# A minibinder for a putative amino acid aldolase or racemase

The target is a putative amino acid aldolase or racemase from Cyclobacteriaceae.

Target sequence: MDWYEIKEVEAIDSPALAVYPKRVKSNIGKLKSMVKEVSRLQPHIKTVKCMEVVKMLMDAGIDKFKCATIAEAEMLGMAGAKEVLIAYPMVGPKVDRMIKLMLVYQDTEFSCLVDCPEQARHLSAHTYQADVYLRVFLDLNVGTDRTGVRPLEEAMDLYDYCKETSHLITMGLHIYDGHIRHKDLALRKEACDTAFAPVEALAEQLKKKYDGGLKVIAGGSPTFPIHAQRPGVTCSPGTFAYWDKGYQEGLSEQSFEFAAVLMGRVISRPGEKLICLDLGYKSVASEGALDRRVWFPDHPIWNPVGHSEEHLVVEVPKDDRPPVGEVVYAIPYHICPTVAMYDRVLTVDNHKLSGEWKTLARKRRINI

Starting binder sequence: MAEFTREELRELFLALFSDDPSVGGLNYLLREAKDGFDSQEERHAFVREAAEEAMRRPGRGRISTDSEAILREVIGE

Every structure and every change in binding described here is a prediction, not a measurement.

## The face of binder helix 2

L26Q: predicted binding deteriorates sharply versus the parent, here the starting design. L26 in helix 2 rests against the target's Y133, and with glutamine there the binder cannot be placed reliably. A polar amide is presumably a poor substitute for a hydrocarbon against that ring.

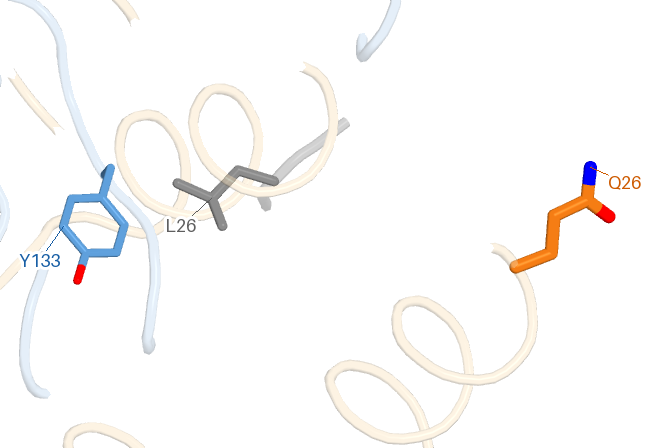
L26Q laid onto the parent's pose beside target Y133, with the old side chain gray, the new one orange and the target blue. Throughout, dashed lines are the polar contacts of just the one model drawn; the discussion ignores those that don't recur across predictions.

According to the prediction, Y28K with A45E makes the binder better at holding the target. Lysine touches the target's Q106 just as tyrosine does, while position 45 in helix 3 has no steady contact either way. The binder's Q40 loses a hydrogen bond to target D131. These contacts do not explain the gain, and neither mutation can be credited alone. This mutant becomes the parent.

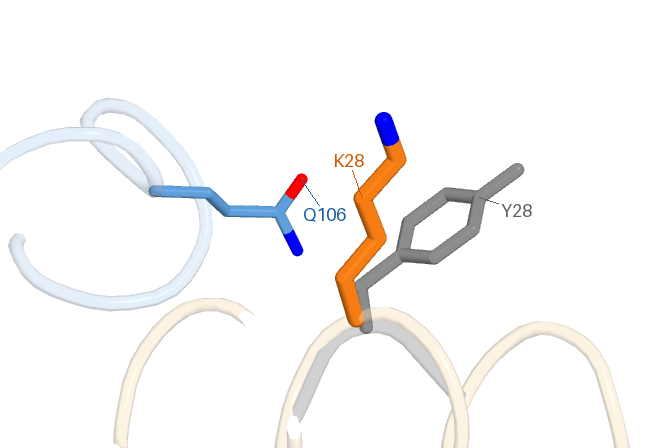
Y28K beside target Q106.

The N27F mutant's engagement with the target likely fades badly. N27 lies against target V132 and hydrogen-bonds to the backbone of target Y133, whereas the mutant has no convincing bound arrangement. Phenylalanine cannot supply that bond and may also be too bulky, so asparagine stays.

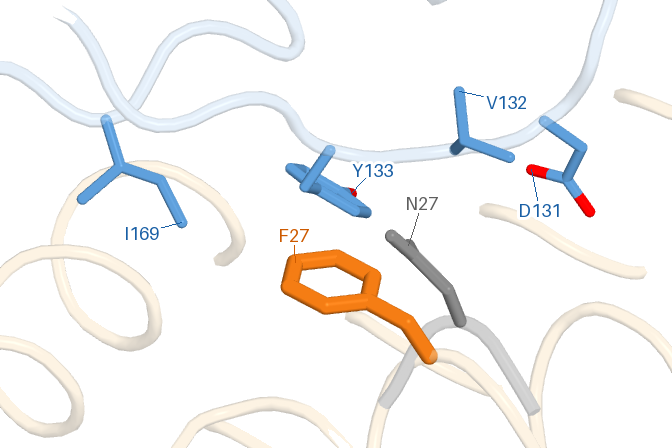
N27F laid onto the parent's pose, with target D131, V132, Y133 and I169.

G24L with L26I: computed binding falls below the parent's. L24 keeps glycine's backbone hydrogen bond to target E109 and adds packing on target D107, T108 and E109, while I26 still meets target Y133. The binder's R31 and Q40 gain hydrogen bonds, but its D66 loses a salt bridge to target R135 and contact with target M171. The binder may be shifting at the expense of helix 4, though either mutation could be responsible. Neither is kept.

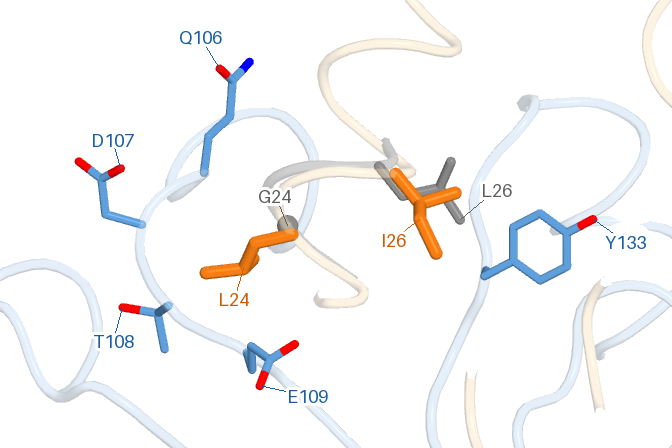
G24L and L26I with target Q106, D107, T108, E109 and Y133.

## Binder helices 2 and 4 around target Y133 and R135

D66Y, in helix 4, is predicted to make the binder worse at holding the target. Aspartate forms salt bridges with the target's R135 and K215, despite sitting near its E83. Tyrosine removes that like-charge pairing, hydrogen-bonds to R135 and still touches target M171, but forfeits both bridges. The negative charge appears to be worth more than it costs, and D66 stays.

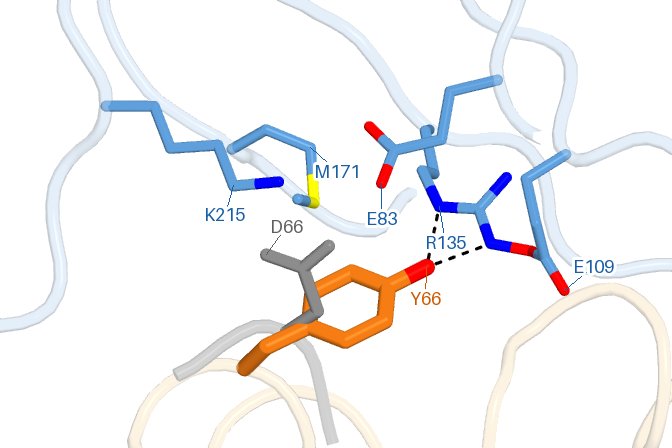
D66Y among target E83, E109, R135, M171 and K215.

With K28Y and V74I, engagement likely drops steeply. The restored tyrosine only grazes target Q106. I74, like valine, sits against target Y133, but the neighbouring binder residue E73 loses its hydrogen bond to the backbone of target H167. The larger isoleucine might nudge helix 4, although its effect cannot be separated from the reversion. The parent is unchanged.

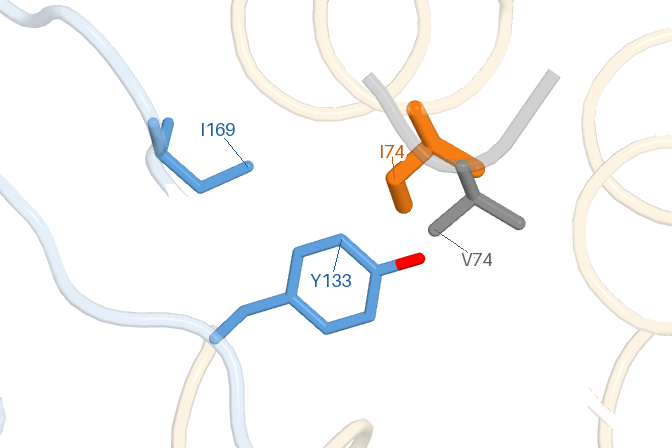
V74I beside target Y133 and I169.

L26R with E73A: modelled binding deteriorates greatly versus the parent. In the parent, both L26 and E73 touch the target's Y133, and E73 also reaches its H167, L168 and I169. The mutant has no dependable pose and is set aside. Given L26Q, losing the leucine is a plausible cause, but this pair alone cannot show it.

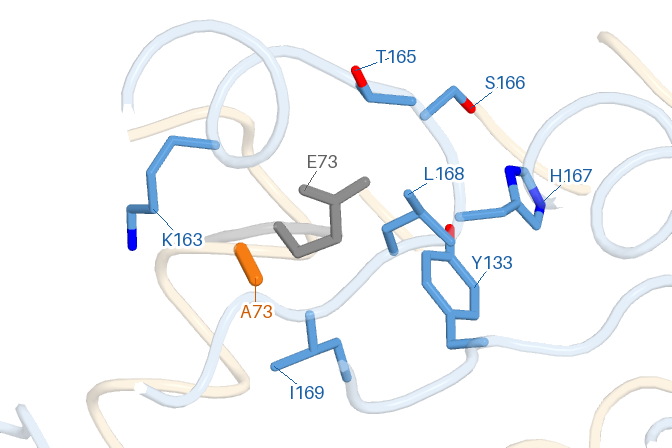
E73A with target Y133, K163, H167, L168 and I169.

The prediction is that L30R, in helix 2, leaves the binder with a weaker hold. Leucine lies against target D131 and Y133. Arginine keeps the Y133 contact and adds a salt bridge to D131 and a hydrogen bond to its backbone. However, the binder's H44 loses contact with target Y128 and D131, and its E73 loses the bond to target H167. Arginine may simply be displacing an existing partner of D131, and leucine is retained.

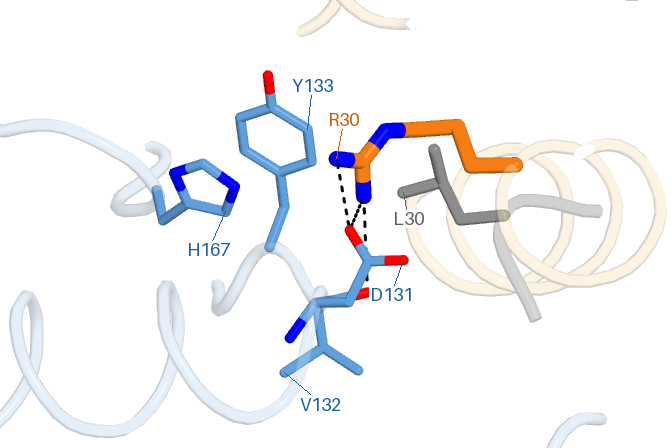
L30R with target D131, V132, Y133 and H167.

## Binder helix 4 beside target I169

The E73D mutant's engagement likely remains steady. The shorter acid gives up the target's Y133, H167 and L168, keeps I169, and finds a salt bridge to K163 and a hydrogen bond to the backbone of T170. Elsewhere, binder K28 pairs with target D107, while binder I70 leaves target I169. The exchanges seem to cancel, and the parent stays.

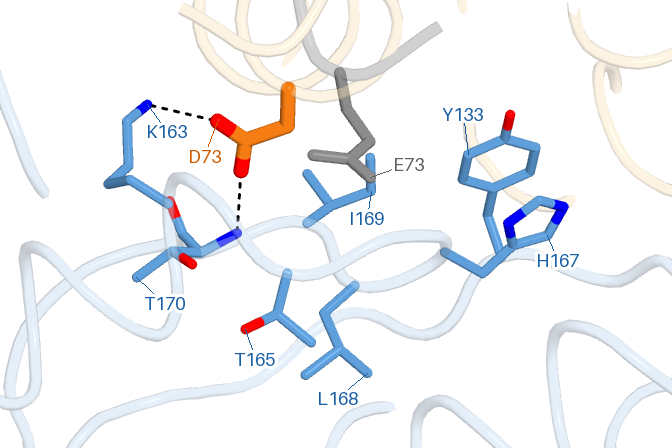
E73D with target Y133, K163, H167, I169 and T170.

According to the prediction, E73A alone makes the binder better at holding the target. Of glutamate's contacts, alanine keeps only target I169, and the binder's H44 now settles against target H167. A small nonpolar group may fit here without the cost of stripping water from a carboxylate. This also points to L26R as the damaging half of the earlier pair. E73A is carried forward.

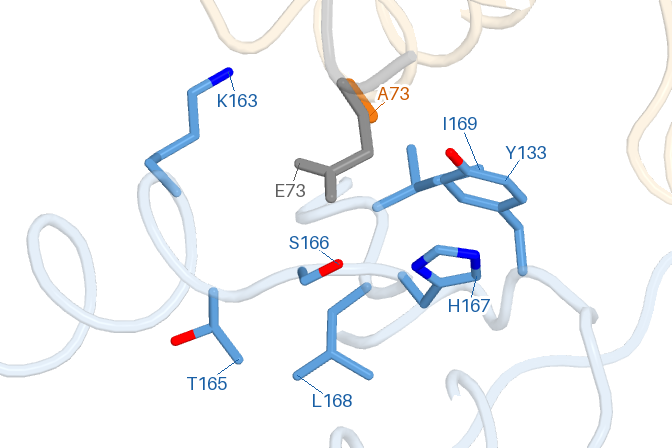
E73A beside target Y133, K163, H167, L168 and I169.

## Binder helices 2 and 4 from target E109 to I169

V23A: predicted binding improves over the parent. Alanine, in helix 2, preserves the backbone hydrogen bond to target E109 and the contact with target R135, but no longer reaches target Y133. Helix 4 gains contacts: binder T65 with target L214, binder D66 with target K215, and binder R72 with the backbone of target Y210. The smaller side chain may let that helix seat more closely. This mutant is the new parent.

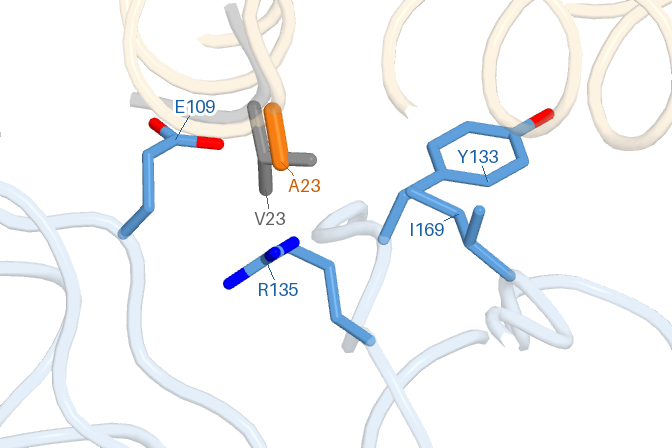
V23A with target E109, Y133, R135 and I169.

N27D with K28M is expected to make the binder far worse at holding the target. The parent uses these positions to meet the target's V132, Y133 and Q106, but the mutant yields no trustworthy complex. Aspartate, like phenylalanine, lacks asparagine's hydrogen-bond donor, which could account for both results, although K28M may contribute. Both mutations are dropped.

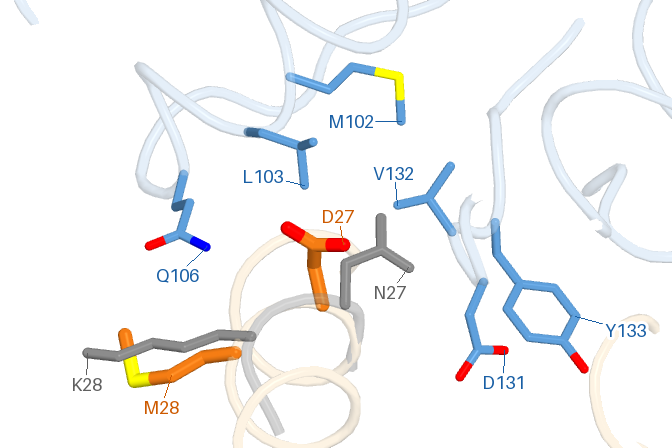
N27D and K28M laid onto the parent's pose, with target L103, Q106, D131, V132 and Y133.

The A73W mutant's engagement likely fades severely. Alanine tucks against target I169, whereas with tryptophan the binder's placement becomes uncertain. A site that tolerates either acid and favors alanine probably has no room for a rigid indole, so A73 remains.

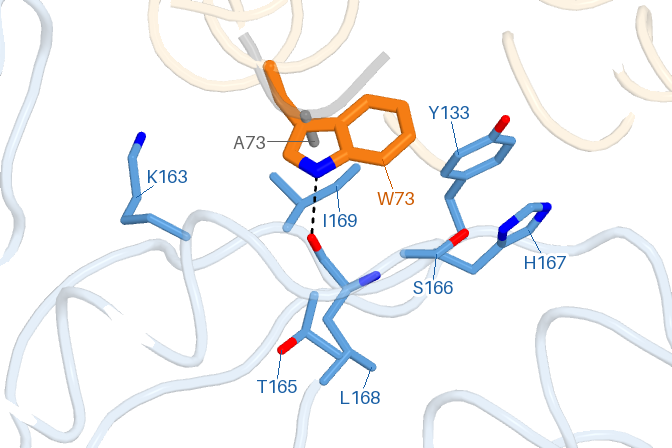
A73W with target Y133, K163, H167, L168 and I169.

A23R: computed binding falls far below the parent's. Alanine's contacts with target E109 and R135 vanish, and arginine finds no lasting partner. The binder's G24 also loses its backbone bond to E109, and its K28 and L30 lose packing on target Q106 and D131, respectively. A long cation near target R135 probably pushes this end of helix 2 away. The mutation is not kept.

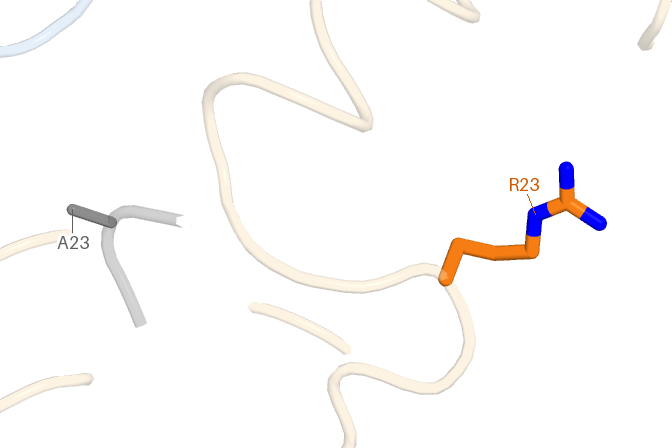
A23R with the parent laid onto the mutant's pose and no target residue close enough to draw.

## The whole interface

The best design carries V23A, Y28K, A45E and E73A. It is predicted to bind far better than the starting design, with a confidently modelled interface.

Final binder sequence: MAEFTREELRELFLALFSDDPSAGGLNKLLREAKDGFDSQEERHEFVREAAEEAMRRPGRGRISTDSEAILRAVIGE

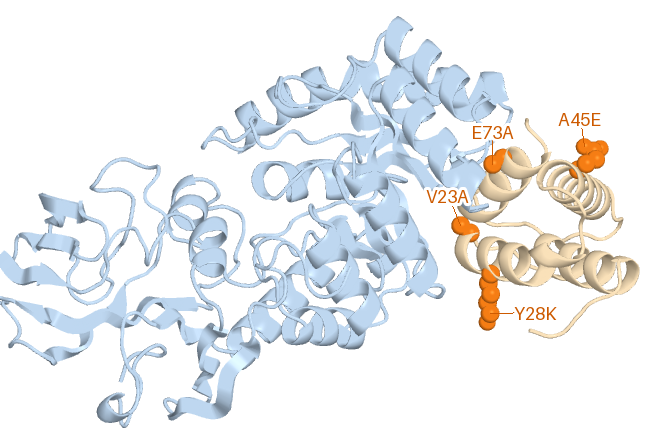
The final complex, with the target pale blue, the binder pale orange and side chains that differ from the start as orange spheres.

The predictions favor a binder that surrounds the target's Y133 with the nonpolar side chains L26, L30 and V74, and bonds to its backbone through N27. They favor small residues at binder positions 23 and 24, whose backbones meet target E109, an aspartate at 66 to pair with target R135 and K215, and alanine at 73 against target I169. The binder's K28 and E45 are supported only as a pair.

They disfavor polar or charged replacements for the binder's L26 and L30, loss of the amide at 27 or the charge at 66, and bulky side chains at 23 or 73. Added contacts alone are a poor guide, since several mutants gain them locally while losing others across the interface.